# Design review of an antibody Fv against a DUF4031 protein

The target is a DUF4031 domain-containing protein from a Gemmatimonadota bacterium, possibly a single domain of it. The site is mostly helical and mixes aliphatic side chains with charged ones.

Target sequence: MCFALDGGVWLHRHRLRGEPMVHLVSADRDRLLALGRELGLRPEWLQYKPLKDPRTGQRVPAWHWDLWGEKLSLVG

Starting Fv: VH: QVQLVESGGGVVQPGRSLRLSCAASGFTFDPSAMHWVRQTTGKGLEWVAIILNLLGKRYYADSVKGRLTISRDNSKNTLYLQMNSLRVEDTALYYCARREYTEDNDSLALAIWGQGTMVTVSS VL: DIQMTQSPSTLSASVGDRVTITCRASQSISSALAWYQQKPGKAPNLLIYKASTLQSGVPSRFSGSGSGTEFTLTISSLQPDDFATYYCQQYYNLFTFGQGTRVEIK

Predicted structure:
């Protein structure tokens, strides 16, 4: 979480209706867009969701990709 | 625009090492994921490895794990394949390749290829 | 590990023929399937991605279909430039090529 808030990229793995899915999360939008180009993601799929900074309690602008299917083999 | 040119191939004895290079050129080069793919007459095309730049991940075909290492130097726009403990079955034409970046293409298919560099492992 | 099997291995055809090449995956790959054409002494050339989407600059006589485990490349009317080897490739879980299909002059 804090790594993402500081401009790193955080992988959050979970399942939706039994299907594996990964969020790639960062406060650095440009970095996520560059990763999207690398993984074959369209820019319009990038989602905005502010994150709560556990250090301050404040919400910080952040973005994420939802990765499914063929994108999952490259993240891990 | 983007061109890929492989080099470093040659004839080597089994058990030896060799390093292949892939020079990328063009006005629109980006740090996209890069691949090595090899080809033999008997087996056709075989995917070898991928390196993801921004995620820092590398993946390999099972046939080459532990012997071949993919790496890149973005300051030189160059991809590498370090080949150790070479075997006769590593004899192949080695290509570097990448996907085409356009905002409309969301596939991992390989649109941009080099010409290949030949590696022959022979006693 | 996902295995890709092409059929036939070799195909003899005449100019003007309709040509069909099949590719089977050992497990579902959804539509994460590409087709490549390769001529002797040349690098592979991407024809189709996402099973059915034509790469820019590829003639419309090429088409792809299928999803899941069974995929087909079709050339509606074979031209002299189309005598080549064709490969399918899955990119659903890492990457695997089929063994290739060589299309020869009859």
């Amino acid at each position: 979480m804090c790594f993402a808030l500081d401009g790193g990229v955080w992988l959050h793995r979970h399942r939706l209706r039994g299907e594996p899915m990964v969020h790639l999360v960062s406060a650095d939008r440009d970095r996520l867009l560059a990763l999207g180009r690398e993984l074959g993601l369209r820019p319009e799929w990038l989602q905005y969701k502010p994150l709560k900074d556990p250090r301050t309690g404040q919400r910080v602008p952040a973005w994420h990709w939802d990765l499914w299917g063929e994108k999952l083999s490259l993240v891990g | 625009q983007v061109q890929l040119v492989e080099s470093g191939g040659g004839v080597v004895q089994p058990g030896r090492s060799l390093r292949l290079s892939c020079a990328a050129s063009g006005f629109t080069f980006d740090p996209s994921a890069m691949h090595w793919v090899r080809q033999t007459t008997g087996k056709g095309l075989e995917w070898v490895a991928i390196i993801l730049n921004l995620l820092g991940k590398r993946y390999y075909a099972d046939s080459v794990k532990g012997r071949l290492t993919i790496s890149r130097d973005n300051s030189k726009n160059t991809l590498y394949l370090q080949m150790n403990s070479l075997r006769v079955e590593d004899t192949a034409l080695y290509y570097c390749a990448r996907r085409e970046y356009t905002e409309d293409n969301d596939s991992l298919a390989l649109a941009i290829w080099g010409q290949g560099t030949m590696v022959t492992v022979s006693s | 590990d996902i295995q890709m099997t092409q059929s036939p291995s070799t195909l003899s055809a005449s100019v003007g023929d309709r040509v069909t090449i099949t590719c089977r995956a050992s497990q579902s790959i959804s539509s994460a399937l590409a087709w490549y054409q390769q001529k002797p002494g040349k690098a592979p050339n991407l024809l189709i991605y996402k099973a059915s989407t034509l790469q820019s600059g590829v003639p419309s006589r090429f088409s792809g279909s299928g999803s899941g485990t069974e995929f087909t490349l079709t050339i509606s009317s074979l031209q002299p430039d189309d005598f080549a080897t064709y490969y399918c490739q899955q990119y659903y879980n890492l990457f695997t090529f089929g063994q290739g299909t060589r299309v020869e002059i009859k």

HC and LC mark the binder's heavy and light chains, each numbered sequentially, and residues without a prefix belong to the target. Structures and binding changes alike are computed, coming from a model's assessment of each interface rather than from measurement.

At the start, HC CDR2 lies against A34, L35, E38, L39, L74 and V75, HC CDR3 reaches R37, R42 and W45, and LC CDR3 meets G69, E70, S73 and L74. Each variant is made from and compared with the template, the best design so far, which changes only where stated.

1. LC Y91→R replaces a CDR3 tyrosine that grazes E70. Predicted affinity decreases. Although arginine could in principle pair with E70, the model finds no reliable pose, so contacts cannot explain the result.

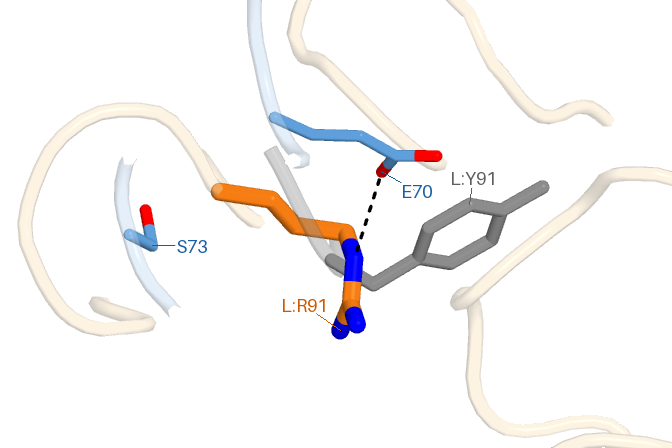
LC Y91→R near E70 and S73, with the old side chain gray, the new one orange and target residues blue. Here and below, any dashes link polar atoms that lie close in one sampled model; the text goes by what most predictions agree on, which may be fewer bonds.

2. HC Y59→S removes a CDR2 ring that rests on L74 and hydrogen-bonds to the backbone of L74 and G76. Predicted binding is about the same. Serine makes no lasting contact, and HC I50 and HC L108 lose their packing against L74 and L39, respectively. These interactions appear dispensable here.

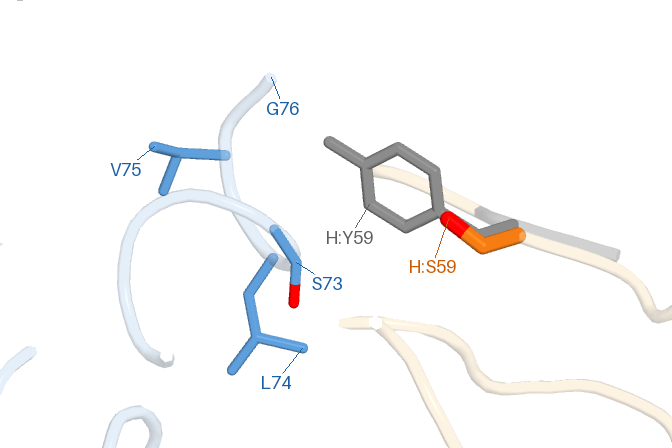
HC Y59→S beside S73, L74, V75 and G76.

3. HC L55→I changes the branching of a CDR2 side chain lying against L35 and L39. The variant is predicted to bind better and becomes the template. Isoleucine only brushes L35, and HC K57 leaves V75, so the contacts do not account for the gain.

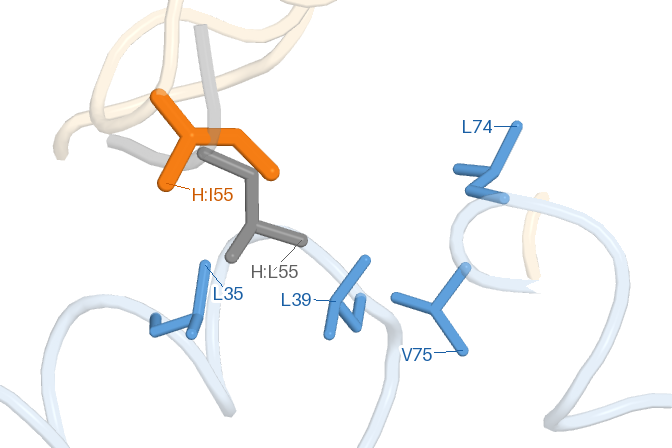
HC L55→I among L35, L39, L74 and V75.

4. HC I50→L alters a contact with L74, while LC Y91→E and LC Y92→E replace tyrosines, the first grazing E70 and S73 and the second covering G69 and E70. Predicted affinity decreases sharply, and no dependable pose emerges. Two new carboxylates near E70 may be repelled, though no substitution is tested separately.

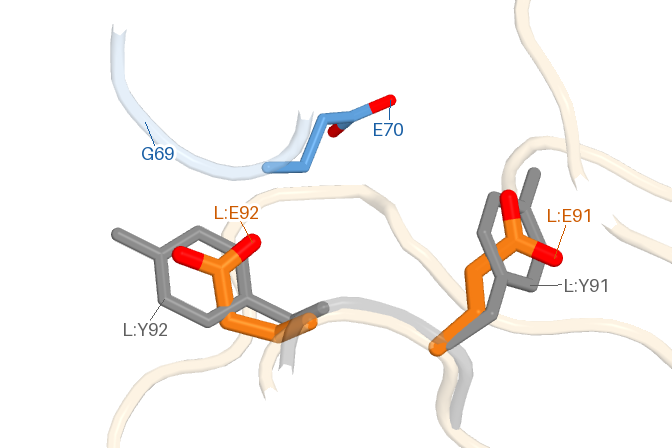
LC Y91→E and LC Y92→E near G69 and E70, overlaid on the template's pose.

5. HC Y59→W enlarges the ring that touches L74 and bonds to its backbone. Expected affinity hardly moves. Tryptophan keeps the packing without the hydrogen bond, suggesting, as serine does, that the tyrosine hydroxyl adds little.

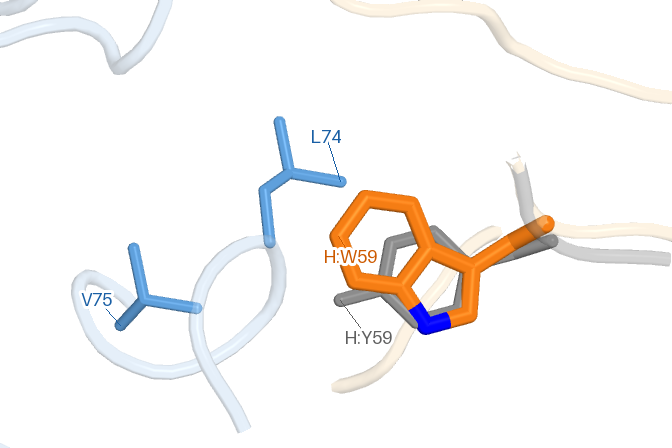
HC Y59→W beside L74 and V75.

6. HC L54→G removes a CDR2 side chain that sits on A34 and L35, at a position whose backbone bonds to E38. This is expected to be a weaker binder. The backbone bond survives and HC K57 regains V75, so the lost nonpolar packing, or glycine's added flexibility, is the likely cost.

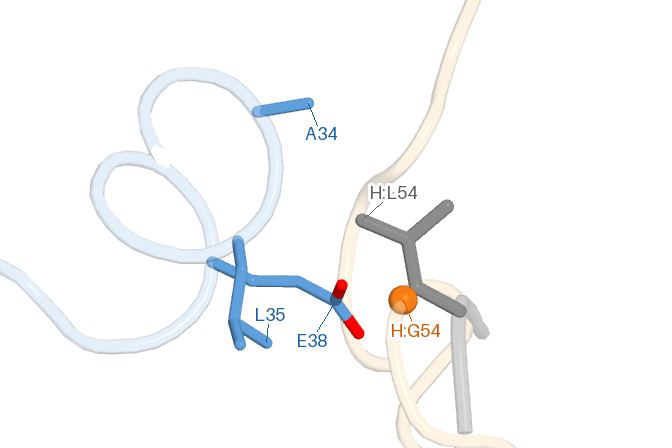
HC L54→G next to A34, L35 and E38.

7. HC S32→W and HC L52→Y put aromatic rings in place of a CDR1 serine skimming E38 and a CDR2 leucine nestled against E38 and L74. The pair is predicted to destabilize the complex severely. The Fv cannot be placed with confidence, perhaps because there is too little room around E38 for one or both rings.

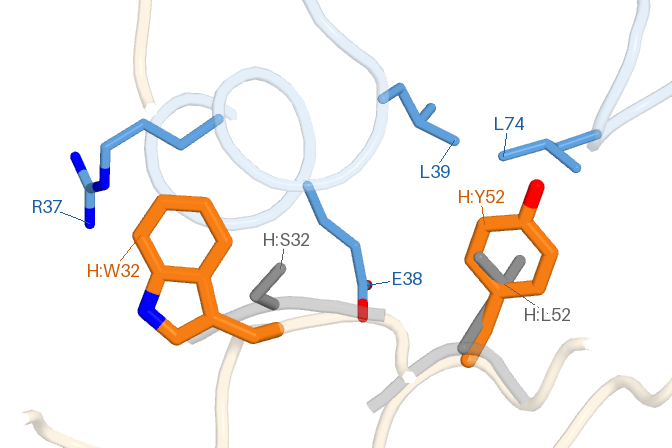
HC S32→W and HC L52→Y near R37, E38, L39 and L74, overlaid on the template's pose.

8. HC L54→H changes the leucine at A34, L35 and E38, and HC Y59→F removes the hydroxyl from the ring at L74. Predicted binding is far worse, with no trustworthy pose. Since HC position 59 tolerates serine and tryptophan, the more polar histidine on a nonpolar patch is the likelier cause.

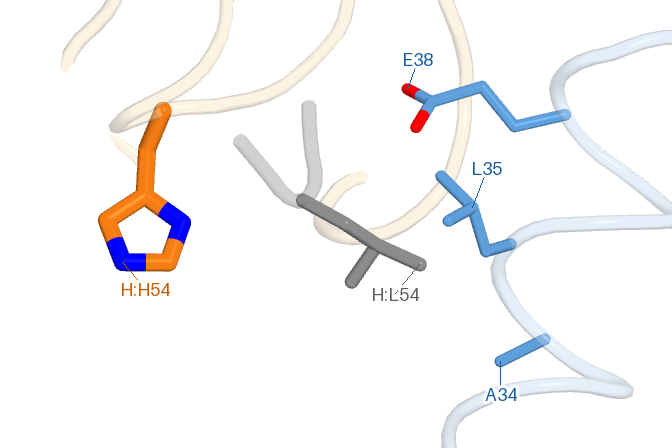
HC L54→H against A34, L35 and E38, overlaid on the template's pose.

9. HC N53→E changes a CDR2 residue whose backbone bonds to E38, and LC Y91→R replaces the tyrosine lightly touching E70 and S73. Predicted affinity increases, and both substitutions enter the template. LC R91 forms a salt bridge with E70, while HC E53 keeps the backbone bond. HC I55 gains a backbone bond to E38, HC Y59 bonds to the S73 backbone and HC L108 meets E70. In exchange, HC A33 loses E38, HC I50 loses L74 and HC L54 loses L35. The salt bridge plausibly helps, but the same arginine alone is unfavorable in variant 1, so any benefit seems to depend on HC E53, HC I55 or both.

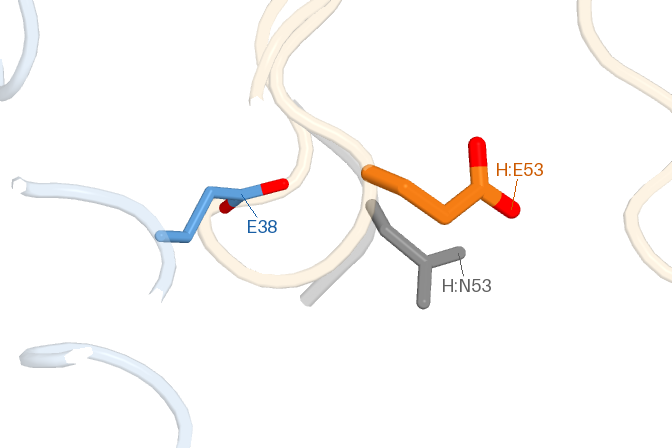
HC N53→E beside E38.

10. HC L54→R puts a charge where leucine now contacts A34 and E38, and LC L94→Y enlarges a CDR3 residue whose backbone bonds to S73. A much weaker binder is expected, and its pose is uncertain. Arginine may fit poorly despite the nearby E38, but the tyrosine could also be responsible.

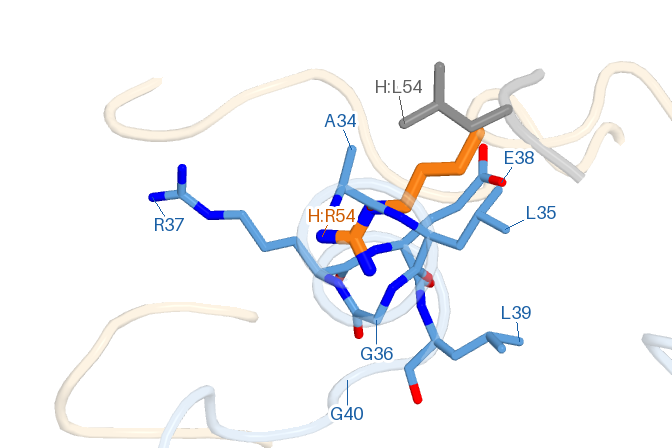
HC L54→R along A34 to G40, overlaid on the template's pose.

11. HC I55→W adds bulk at a residue touching L35 and L39 and bonding to E38, while LC F95→H makes the ring on L74 more polar. Predicted affinity falls steeply. With no credible pose, crowding by tryptophan and poorer nonpolar cover of L74 both remain possible reasons.

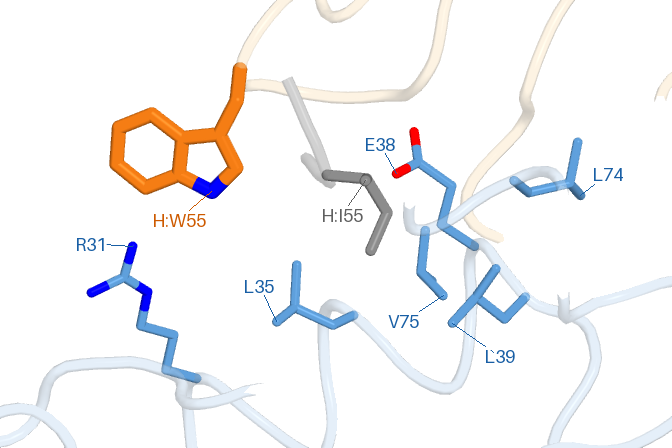
HC I55→W near L35, E38, L39, L74 and V75, overlaid on the template's pose.

12. HC L52→H replaces the leucine against E38 and L74, and HC Y59→H replaces the tyrosine that lies on L74 and bonds to the backbone of S73, L74 and G76. The variant is predicted to bind far worse, and its placement is unreliable. Given the earlier tolerance at HC position 59, suspicion falls mainly on losing the leucine's fit.

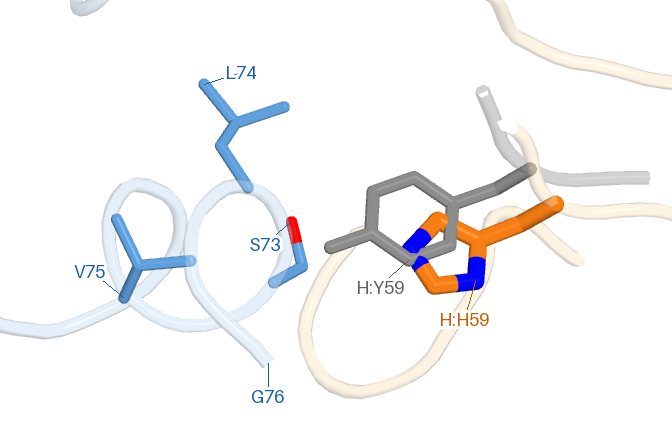
HC Y59→H beside S73, L74, V75 and G76.

13. HC P31→E changes a CDR1 proline at the fringe of R37 and E38, and HC D106→Y changes a CDR3 aspartate resting on W45. Together they are predicted to destabilize the complex greatly, leaving no convincing pose. Losing proline may loosen its loop, or tyrosine may be too large beside W45.

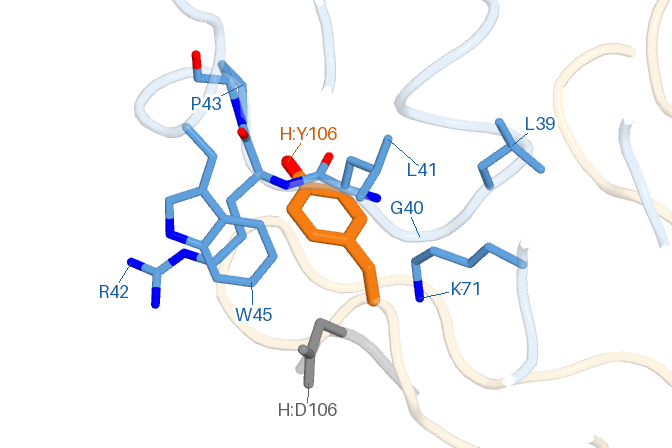
HC D106→Y near R42, P43, W45 and K71, overlaid on the template's pose.

14. HC E103→Y and LC L94→N alter CDR3 residues whose backbones bond to R42 and S73, respectively. There is a large drop in predicted affinity. Both bonds disappear: the tyrosine leans on R37, the asparagine has no stable partner, and LC Y92 leaves G69. These side chains may matter by holding their backbones in position.

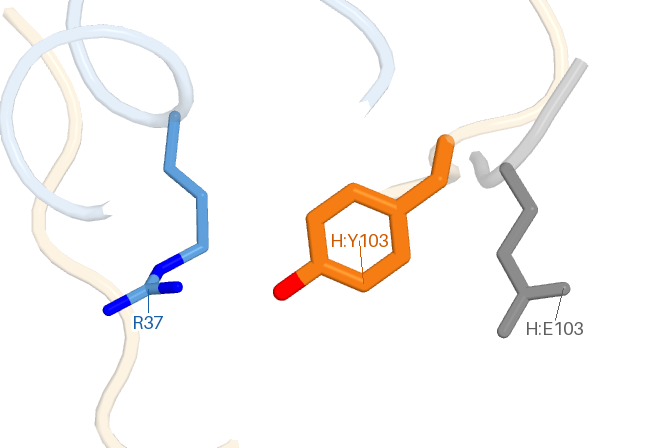
HC E103→Y next to R37.

15. HC I55→L restores leucine at the position contacting L35, L39 and E38, while HC A111→T in CDR3 and LC T53→N in CDR2 change residues with no consistent target contact. This is expected to be a stronger binder, and all three are carried forward. Leucine keeps those contacts and adds V75, the other two stay off the target, and HC Y59 loses its bond to S73. Fuller nonpolar packing may help, but isoleucine is preferred in variant 3, so the changed background or indirect effects of the other two substitutions may matter as much.

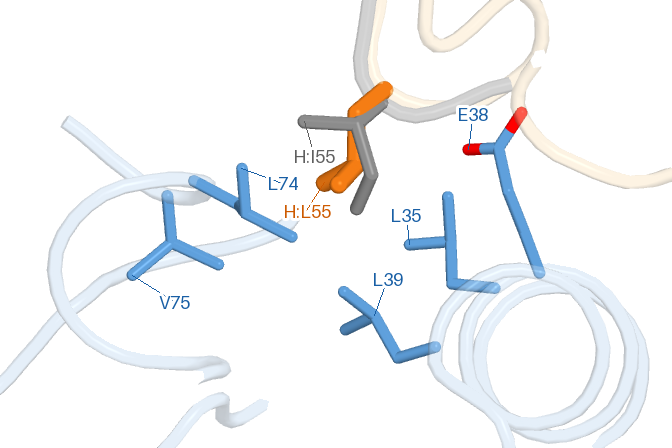
HC I55→L among L35, E38, L39, L74 and V75.

16. HC L55→Y replaces the leucine on L35, L39 and V75; HC Y59→R replaces the tyrosine at L74 and G76; and HC D106→E lengthens an aspartate that touches W45 and now holds K71 by a salt bridge and a backbone bond. Predicted affinity decreases greatly. HC Y55 retains the E38 bond and engages V75 but loses L35 and L39, HC R59 bonds to the S73 backbone, and HC E106 disengages. Elsewhere, HC R99 bonds to the R37 backbone, HC L108 trades its E70 bond for packing against K71 and L74, and LC Y92 leaves G69. The new contacts apparently cannot make up for the lost aliphatic packing and charge pair.

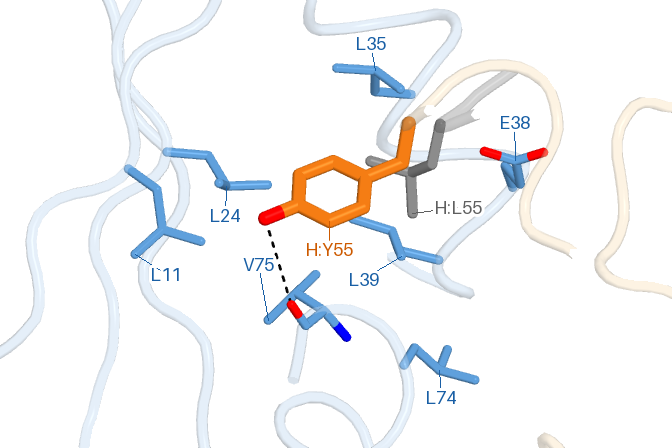
HC L55→Y near L35, E38, L39, L74 and V75.

17. LC Y92→E and LC L94→M change two residues whose backbones bond to S73, with the tyrosine also covering G69. The variant is predicted to bind worse. Glutamate keeps its bond but loses G69, methionine makes no persistent contact, and LC A32 leaves E70, although HC Y59 regains S73. Reduced packing and extra negative charge near E70 are plausible causes.

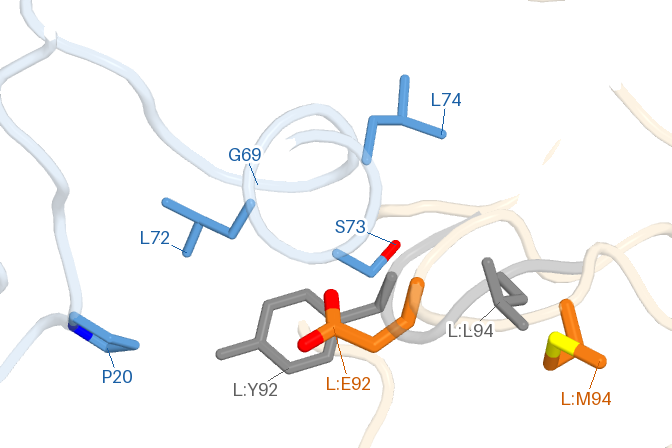
LC Y92→E and LC L94→M near P20, G69, L72, S73 and L74.

18. HC L55→G strips the side chain from the residue that contacts L35, L39 and V75 and bonds to E38 through its backbone. This single substitution is predicted to destabilize the complex severely, and the pose becomes uncertain. The leucine probably anchors the loop on this nonpolar patch, and glycine may also make the loop too mobile.

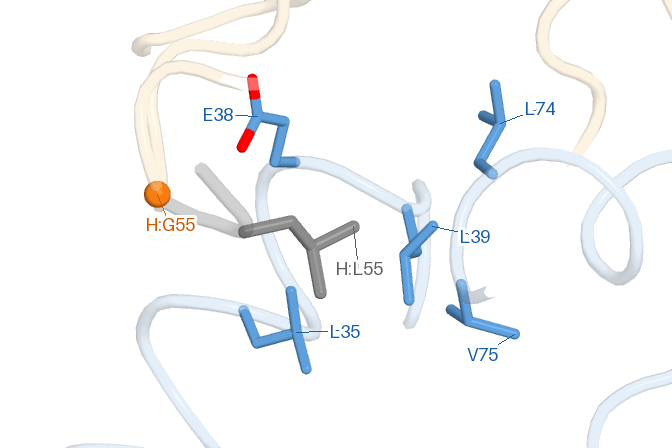
HC L55→G among L35, E38, L39, L74 and V75, overlaid on the template's pose.

The best design overall is variant 15, which is predicted to bind far better than the start and has a confidently modelled interface. Its net substitutions are HC N53→E, HC A111→T, LC T53→N and LC Y91→R.

Final Fv: VH: QVQLVESGGGVVQPGRSLRLSCAASGFTFDPSAMHWVRQTTGKGLEWVAIILELLGKRYYADSVKGRLTISRDNSKNTLYLQMNSLRVEDTALYYCARREYTEDNDSLALTIWGQGTMVTVSS VL: DIQMTQSPSTLSASVGDRVTITCRASQSISSALAWYQQKPGKAPNLLIYKASNLQSGVPSRFSGSGSGTEFTLTISSLQPDDFATYYCQQRYNLFTFGQGTRVEIK

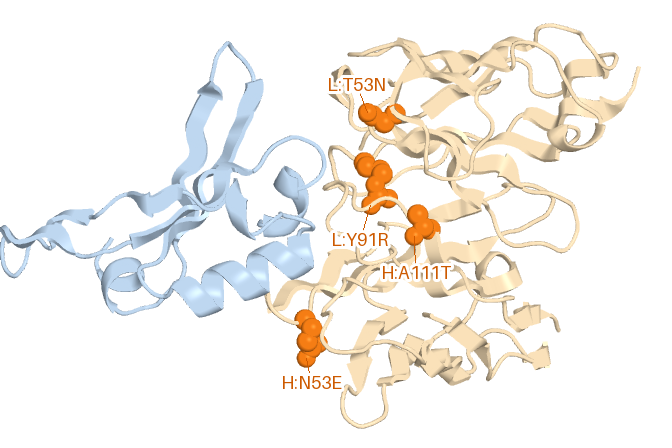
The whole final complex, with the target pale blue, the binder pale orange and side chains that differ from the start as orange spheres.

The predictions favor a binder that lays medium-sized aliphatic side chains on the target's nonpolar surface while the backbone of HC positions 53 to 55 bonds to E38. The clearest evidence supports leucine at HC 54, by A34, and leucine or isoleucine at HC 55, by L35 and L39. Combined substitutions suggest, less firmly, keeping HC L52 and LC F95 on L74, the short acidic HC D106 at W45 and K71, HC E103 at R42, and LC Y92 and LC L94 along S73. Arginine at LC 91 complements E70, though it is favored only in designs that also carry HC E53. HC position 59 accepts serine or tryptophan with little predicted change.

The predictions disfavor glycine at HC 54 or 55. They also go against combinations that put rings or charges in place of the aliphatic residues at HC 52, 54 and 55, enlarge HC D106, or add acidic side chains to LC CDR3 near E70.